Fitting a nanobody to a mixed hydrophobic and charged site on an ASCH domain

The site posed a problem of mixed chemistry. Leucines and a tryptophan lay among lysines and glutamates, spread over helices and loops. Covering nonpolar side chains is generally favorable, but covering a charge strips away its water, so a binder had to offer hydrocarbon and polar partners within a short distance of each other.

The target was an ASCH domain-containing protein from Verrucomicrobia bacterium SCN 57-15, and the binder was a 113-residue nanobody (VHH).

Target sequence: MILSFGLAKAPALAKTKTVTRRDWSDKYASQFRPGTIHSAWTAAPYARGKFIGKIEIISIQREALVNLSKSREYAREELRKEGGLWTLPEFLKLFEELRFGHPFRVEFKWL

Starting nanobody: EVQLVESGGGVVQPGGSLRLSCVASRIISSDAIFAWYRQTPGNQRDWLATITNKLITIYADSVKGRFTVSRDNAKNTVYLQMNSLRPEDTALYYCRDKMRNYWGQGTLVTVSS

Backbone model:
């Protein structure tokens, strides 16, 4: 499958981003099982996106965004894995604005 | 290399308005993400507002409804419209290019009663 990183392009290009949160259906998310290999792009090919690299899924599960508010150390580590672009308040407000309900937390490694 | 220059700060009465500008020295990439911060004596920079490369705007609770961030890529400029200003809004205001981690030098806003 293809994963696009339009809002997190810089940390994806630097391959420092290892977690992404996606507002997917259960059916769509089922294609991203642990061990499966996918292609990372800056945008969809039809939107003139460029190939970044291949990724392997480590884990995928729904995680409530409120969990980031329960531990400062967890939030700091997660924001680093998300690419280091956001403070916690900024990240939570972004997901409110995007109207993410029950996002999947997708952890991956670069190949 | 991008340099950011803030302007539009000054002294205003409570309830007043100011518009801050942040001018980039080079063409703003359509992929750039910009944010506004402020800092008071006490050494902490507080995040205020962000405008993404997809024109999504987000705000800290302390300024939501009073401040509006916008961008004009043709003019290489990011704006912060500040309405209903309060004494606690007194601070040095910074813009930041989050993708390249560039900061401006800041512009001072003083709200005096």
């Amino acid at each position: 499958m293809i994963l696009s990183f339009g809002l997190a392009k810089a940390p994806a290009l630097a391959k420092t981003k290892t977690v992404t949160r996606r507002d997917w259906s259960d059916k769509y998310a089922s294609q991203f099982r642990p061990g499966t290999i996918h292609s990372a792009w800056t945008a969809a090919p039809y939107a003139r996106g460029k190939f970044i690299g291949k990724i392997e899924i480590i884990s995928i599960q729904r995680e409530a965004l409120v969990n980031l508010s329960k531990s400062r150390e967890y939030a700091r580590e997660e924001l680093r894995k998300e690419g280091g672009l956001w403070t916690l308040p900024e990240f939570l407000k972004l997901f409110e604005e995007l109207r993410f309900g029950h996002p999947f937390r997708v952890e991956f490694k670069w190949l | 290399e991008v340099q950011l220059v803030e302007s539009g700060g000054g002294v205003v009465q409570p309830g007043g308005s100011l518009r801050l500008s942040c001018v980039a020295s080079r063409i703003i990439s359509s992929d750039a993400i910009f944010a506004w911060y402020r800092q008071t004596p006490g050494n902490q920079r507080d995040w205020l507002a962000t405008i993404t490369n997809k024109l999504i705007t987000i705000y800290a609770d302390s300024v939501k409804g009073r401040f509006t961030v916008s961008r004009d890529n043709a003019k290489n400029t990011v704006y912060l419209q500040m309405n209903s200003l309060r004494p606690e809004d007194t601070a040095l205001y910074y813009c930041r290019d989050k993708m390249r981690n560039y900061w401006g030098q800041g512009t001072l806003v003083t709200v005096s009663s």

All structures and binding effects here were model predictions, not experimental findings. Residues were numbered sequentially along each chain rather than by an antibody scheme.

In the starting model, the binder's CDR1 met target Lys9 and Trp86. CDR2 ran from the target loop at Gly6 and Leu7 to the helix carrying Glu90, Lys93, Leu94 and Glu97, while CDR3 reached target Ala10, Leu85, Trp86 and Glu90. From the binder's framework, Trp47 hydrogen-bonded to target Glu90 and Asp61 formed a salt bridge with target Lys93. Each step made two mutations in the best design so far, called the reference, and was judged against it.

Step 1. Summary for Asp31→Tyr with Ile58→Arg: a large predicted setback. Asp31 in CDR1 had formed a salt bridge with target Lys9, and Ile58 in CDR2 had rested against target Glu90, Lys93, Leu94 and Glu97. Tyrosine removed the negative charge, while arginine brought a positive one near the target's Lys93. Either could have hurt, but the variant could not be placed reliably, so its contacts were unknown. The starting design remained the reference.

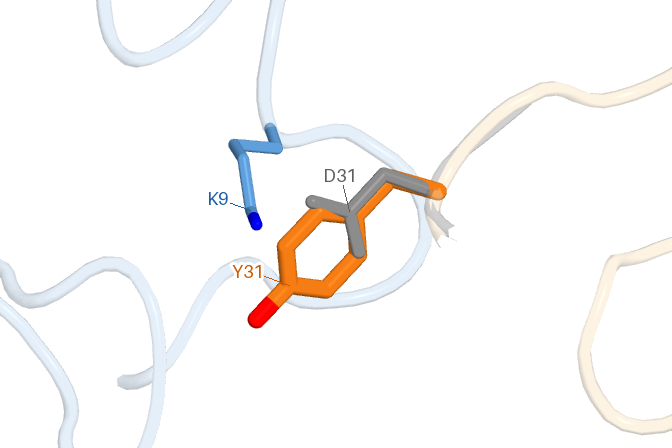
Asp31→Tyr laid onto the reference pose near target Lys9, with the old side chain gray, the new one orange and target residues blue. Here and below, any dashes link polar atoms that lie close in one sampled model; the description keeps to bonds found in a majority of the models.

Step 2. Applied to this binder, Thr52→Phe with Lys98→Arg was predicted to be strongly detrimental to binding. Thr52 in CDR2 had touched target Leu7. Lys98 in CDR3 had hydrogen-bonded to the backbone of target Leu85, lain against Trp86 and formed a salt bridge with Glu90. Both replacements were bulkier, so crowding was plausible, although no trustworthy complex emerged to show it. Neither was kept.

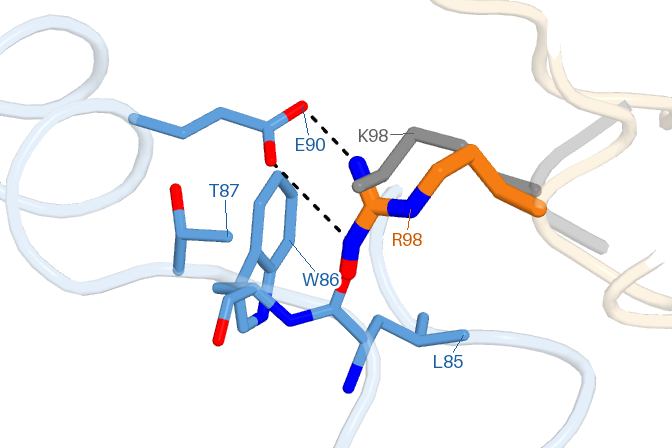
Lys98→Arg beside target Leu85, Trp86, Thr87 and Glu90.

Step 3. For Thr50→Asn with Lys98→Ile, the predicted binding outlook was strongly negative. Thr50 in CDR2 had hydrogen-bonded to target Glu90, so both mutations altered partners of the same carboxylate. Asparagine could still donate a hydrogen bond, with different geometry, but isoleucine could not replace lysine's charge. Glu90 may have been left poorly satisfied. The binding mode was uncertain, and the reference stood.

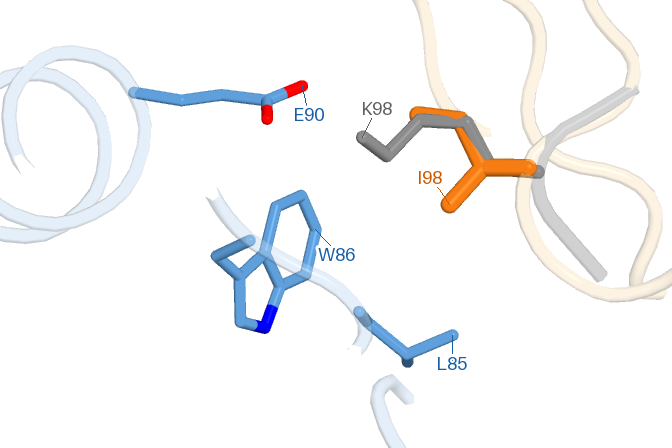
Lys98→Ile laid onto the reference pose near target Leu85, Trp86 and Glu90.

Step 4. Summary for Ile58→Thr with Lys98→Tyr: a major setback in the model. Threonine offered less nonpolar surface to target Leu94, and tyrosine could not form a salt bridge with target Glu90. The pair may therefore have weakened hydrophobic and electrostatic contacts together. The model found no dependable arrangement, and both mutations were dropped.

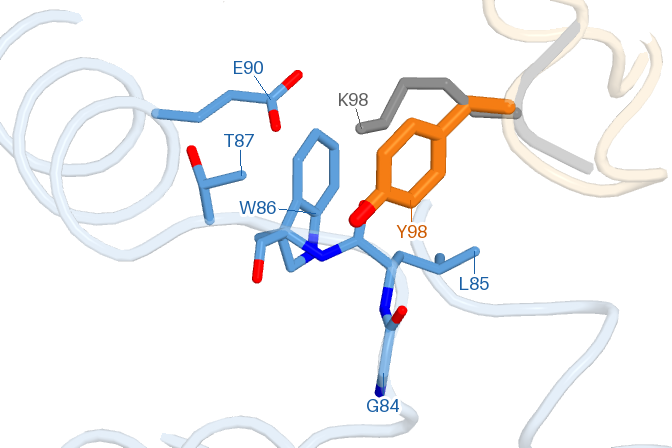
Lys98→Tyr laid onto the reference pose near target Leu85, Trp86 and Glu90.

Step 5. Applied together in CDR3, Lys98→Phe and Met99→Leu were predicted to harm binding severely. Met99 had lain against target Ala10 and Leu85, and leucine preserved its nonpolar character. Phenylalanine was the more drastic change: a ring might suit target Trp86, but it offered nothing polar to Glu90 or the Leu85 backbone. That remained an inference, since no credible complex formed. The reference was unchanged.

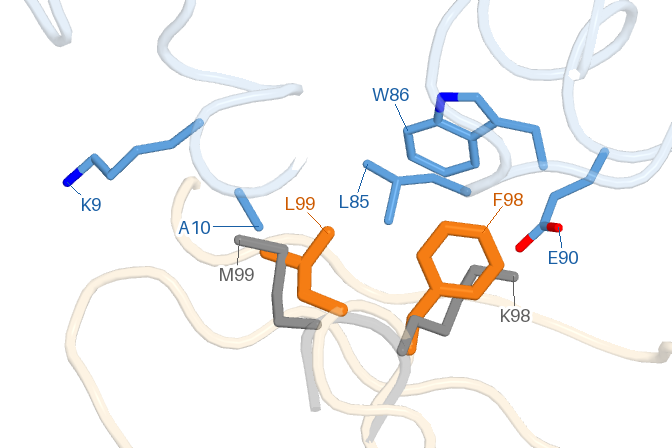
Lys98→Phe and Met99→Leu laid onto the reference pose near target Lys9, Ala10, Leu85, Trp86 and Glu90.

Step 6. For Thr52→Asn with Tyr59→Met, both in CDR2, the computed binding outlook was very poor. Asparagine lacked threonine's methyl group, a natural partner for target Leu7. Tyr59 had only grazed target Lys93, so its contacts explained little, though its ring may have supported the nanobody's own structure. The variant's placement was unreliable, and it was discarded.

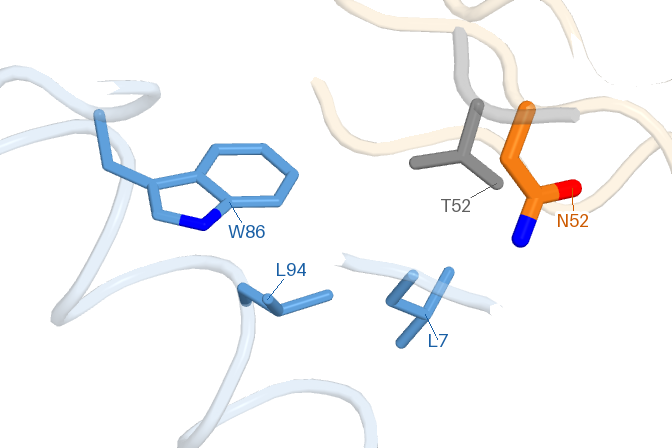
Thr52→Asn beside target Leu7, Trp86 and Leu94.

Step 7. Summary for Ala32→Ser with Ile58→Leu: a predicted improvement. Position 32 in CDR1 made no lasting target contact with either side chain. Leu58 kept target Lys93 and Leu94 but gave up Glu90 and Glu97, while the binder's Ile56 gained contact with target Leu94. The binder's Trp47 lost its hydrogen bond to target Glu90 and its contact with Lys93, and binder Lys98 packed less against Glu90. Better cover of Leu94 may have helped, but with so many losses the contacts did not clearly explain the gain. Both mutations entered the reference.

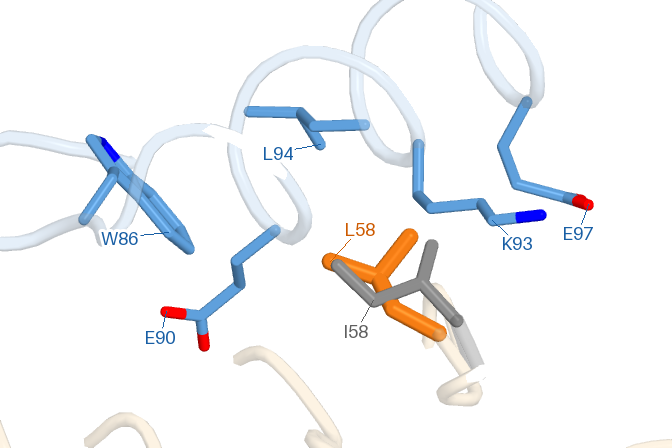
Ile58→Leu beside target Trp86, Glu90, Lys93, Leu94 and Glu97.

Step 8. Applied to the new reference, Leu58→Glu with Tyr59→Trp was predicted to be highly detrimental. Glutamate might have paired with target Lys93, but it also brought a carboxylate toward the target's nonpolar Leu94 and acidic Glu90 and Glu97. Tryptophan added bulk next door. With no reliable complex, the two effects could not be separated, and neither mutation was retained.

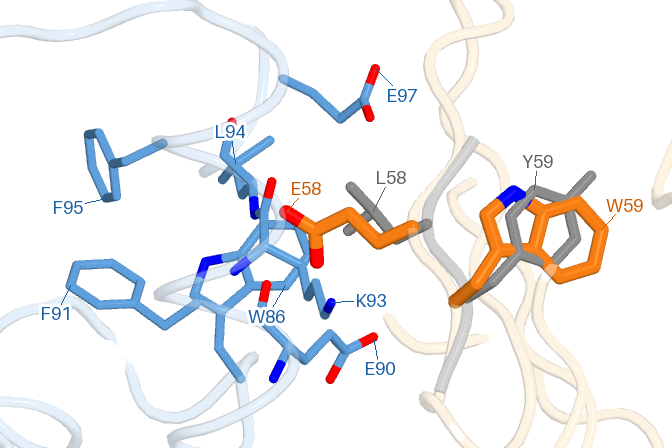
Leu58→Glu and Tyr59→Trp laid onto the reference pose near target Glu90, Lys93, Leu94 and Glu97.

Step 9. For Leu58→Tyr with Met99→Trp, the predicted binding outlook was sharply negative. Large rings replaced the aliphatic chains that had met target Lys93 and Leu94 on one side and target Ala10 and Leu85 on the other. Extra surface helps only where there is room, and these rings may have had too little. The model could not seat the variant convincingly, so the reference held.

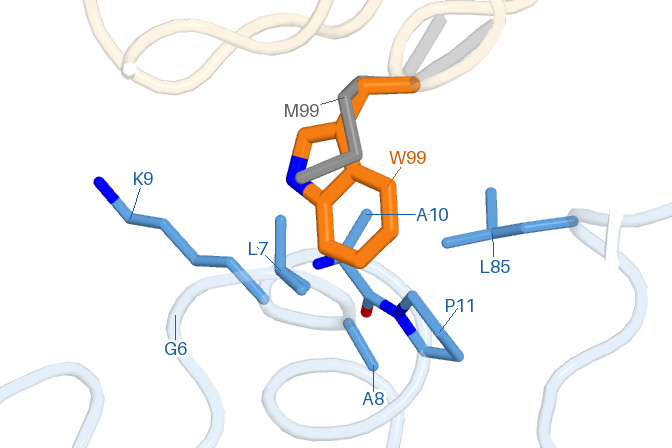
Met99→Trp laid onto the reference pose near target Leu7, Lys9, Ala10 and Leu85.

Step 10. Summary for Thr50→Arg with Met99→Ile: a large computed setback. Arginine could in principle pair with target Glu90, but it was far longer than the threonine that already reached that residue, and it added positive charge near the binder's Lys98. Isoleucine was a milder change facing target Ala10 and Leu85. Crowding at position 50 was one possible cause, unconfirmed without a dependable structure. Both were set aside.

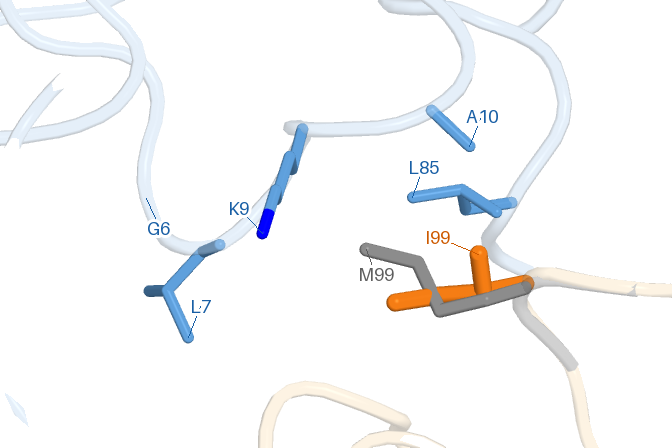
Met99→Ile laid onto the reference pose near target Leu7, Lys9, Ala10 and Leu85.

Step 11. Applied to this binder, Asn53→Asp with Lys98→Arg was predicted to be detrimental to binding. Position 53 in CDR2 moved its backbone hydrogen bond from target Gly6 to Ala8. Arg98 kept the bonds to target Leu85 and Glu90 and leaned on Trp86. The binder's Ile33 gained contact with target Ala8, and its Trp47 regained the hydrogen bond to Glu90, but binder Asp31 lost its salt bridge with target Lys9. That loss may have mattered, although the contacts did not fully account for the decline. The pair was not adopted.

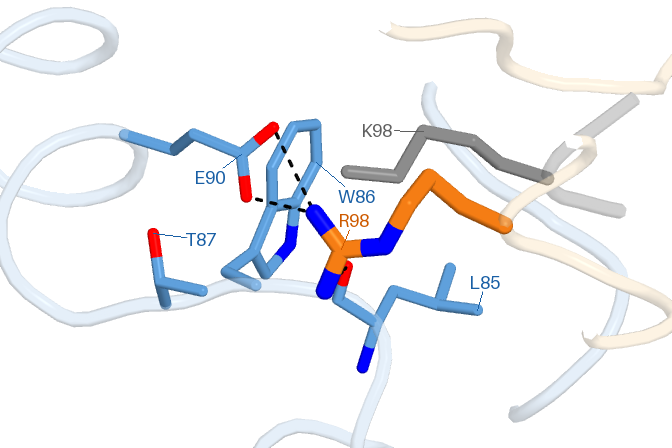
Lys98→Arg beside target Leu85, Trp86, Thr87 and Glu90.

Step 12. For Ile56→Tyr with Leu58→Asp, the modelled binding outlook was strongly unfavorable. Ile56 in CDR2 had covered target Leu94, Glu97 and Leu98, sharing Leu94 with the binder's Leu58. A bulky ring and a short carboxylate probably suited this leucine patch less well than two aliphatic chains. The variant had no well-defined position on the target, and the reference stayed.

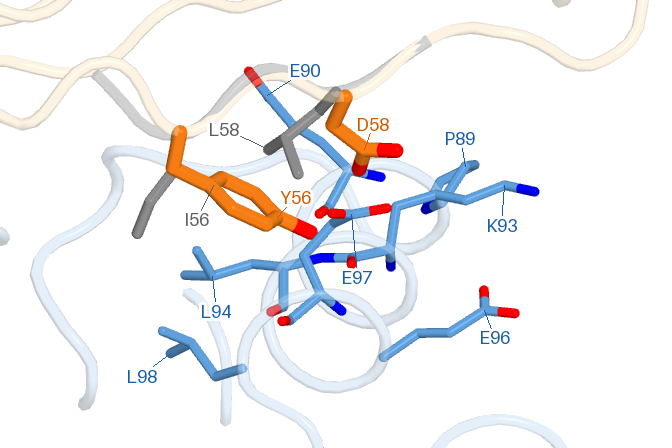
Ile56→Tyr and Leu58→Asp laid onto the reference pose near target Lys93, Leu94, Glu97 and Leu98.

Step 13. Summary for Thr50→Lys with Tyr59→Trp: a severe predicted setback. Like arginine, lysine offered target Glu90 an opposite charge where a small hydroxyl group had served. Every replacement of Thr50 had been larger, suggesting limited room. However, Trp59 had also appeared in step 8 and could equally have been responsible. No secure binding mode was found, and neither mutation was kept.

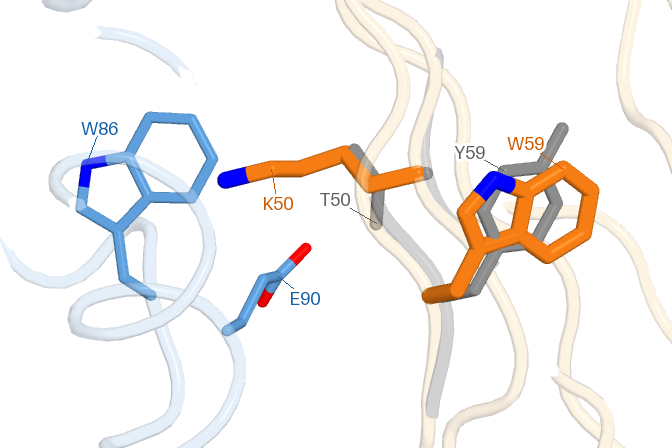
Thr50→Lys and Tyr59→Trp laid onto the reference pose near target Trp86 and Glu90.

Step 14. Applied to this binder, Asn53→Gln with Met99→Val was predicted to be beneficial for binding. The longer Gln53 hydrogen-bonded to the backbone of target Leu7 as well as Gly6, whereas the shorter Val99 only brushed target Ala10 and Leu85. The binder's Trp47 recovered its hydrogen bond to target Glu90, and binder Lys98 again pressed against that residue. Glutamine's reach may have secured the loop, or valine may have let neighbors settle closer. Both were carried into the reference.

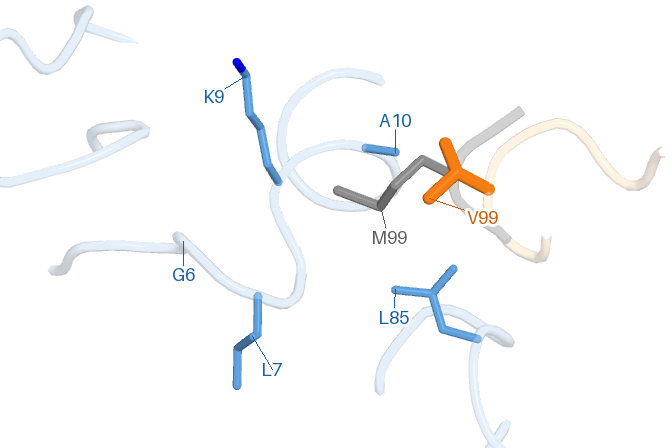
Met99→Val beside target Gly6, Leu7, Lys9, Ala10 and Leu85.

Step 15. For Gln53→Asp with Leu58→Ile, the predicted binding outlook was positive. Asp53 traded hydrogen bonds to the backbone of target Gly6 and Leu7 for bonds to that of Ala8 and Lys9, rested against Ala8 and formed a salt bridge with Lys9. The restored Ile58 touched target Glu90 as well as Lys93 and Leu94. The binder's Asp31 and Val99 gained packing with target Ala10, and its Ile33 with Ala8. In exchange, binder Asp31 lost its salt bridge to Lys9, Ile56 left target Leu94, and Lys98 packed less against Glu90. Unlike in step 11, Asp53 took over the pairing with Lys9, which may explain the different outcome, although the surrounding sequence also differed. This variant became the reference.

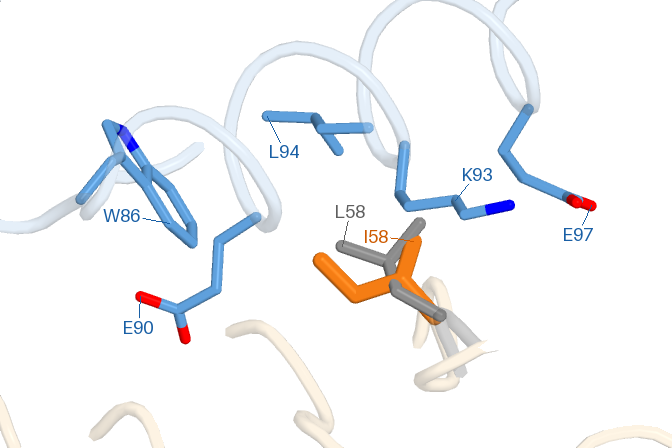
Leu58→Ile beside target Trp86, Glu90, Lys93, Leu94 and Glu97.

Step 16. Summary for Leu55→Gly with Lys98→Val: a large predicted setback. Leu55 in CDR2 had no persistent target contact, though glycine could have loosened the loop. Valine could make neither lysine's hydrogen bond to the target's Leu85 backbone nor its salt bridge with Glu90. As with every uncharged replacement at position 98, the complex could not be modelled reliably. The reference was retained.

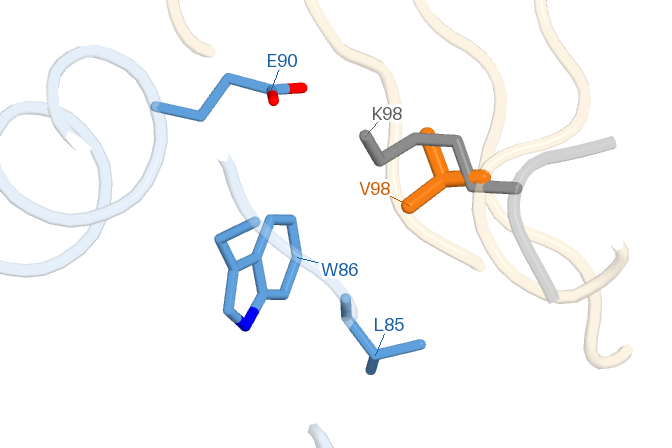
Lys98→Val beside target Leu85, Trp86 and Glu90.

Step 17. Applied to this binder, Ser30→Gly with Lys54→Ser was predicted to be very damaging to binding. Ser30 in CDR1 had only skimmed target Lys9, while Lys54 in CDR2 had lain along target Gly6 and Leu7. Lysine's long hydrocarbon stem can serve as packing surface, which serine lacks, and glycine may have made CDR1 more flexible. The variant's position was left in doubt, and both mutations were rejected.

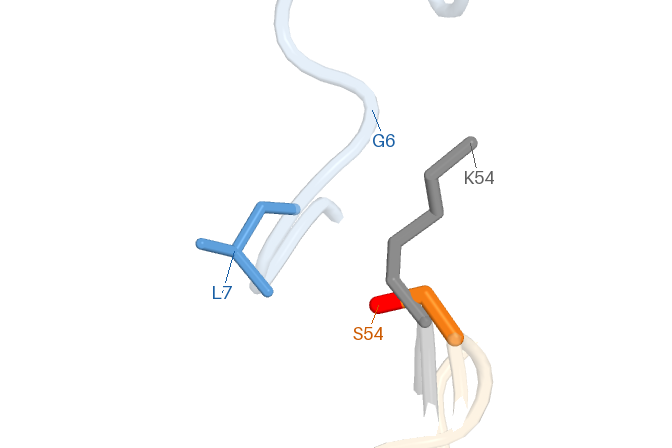
Lys54→Ser laid onto the reference pose near target Gly6 and Leu7.

The best design overall came from step 15. It was predicted to be far better than the start, with a confidently modelled interface, and differed by Ala32→Ser, Asn53→Asp and Met99→Val. Position 58 had returned to isoleucine.

Final nanobody: EVQLVESGGGVVQPGGSLRLSCVASRIISSDSIFAWYRQTPGNQRDWLATITDKLITIYADSVKGRFTVSRDNAKNTVYLQMNSLRPEDTALYYCRDKVRNYWGQGTLVTVSS

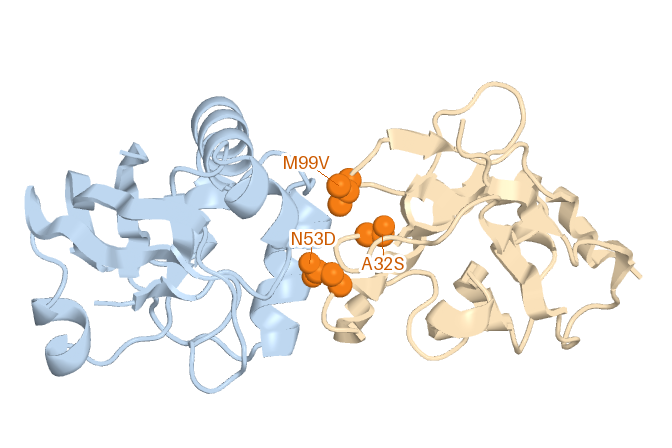
The whole final complex, with the target pale blue, the binder pale orange and side chains that differ from the start as orange spheres.

Because mutations came in pairs, the lessons rested on patterns rather than isolated effects. Around the target's Glu90, the predictions favored the binder's Thr50 and Trp47 as hydrogen-bond donors and Lys98 as the opposite charge, positioned to reach the target's Leu85 backbone too. Along the target helix at Lys93, Leu94 and Glu97, they favored aliphatic side chains, namely isoleucine at binder position 56 and isoleucine or leucine at 58, with binder Asp61 pairing with Lys93.

For the target stretch from Gly6 to Ala10, the predictions favored a polar side chain at binder position 53 that could bond to the backbone, with aspartate also pairing with Lys9 in the best design. The binder's Thr52 and Lys54 covered target Leu7, its Ile33 met Ala8 and Trp86, and its Asp31 and compact Val99 lay against Ala10.

The predictions argued against replacing the binder's Lys98, even with arginine, against larger side chains at 50, and against charged, polar or aromatic ones at 58. Variants that altered Thr52 or Tyr59, shortened Lys54 or introduced large rings also fared poorly. Overall, the favored binder covered the target's leucines with modestly sized side chains and placed polar partners at Glu90, Lys93, Lys9 and the exposed loop backbone.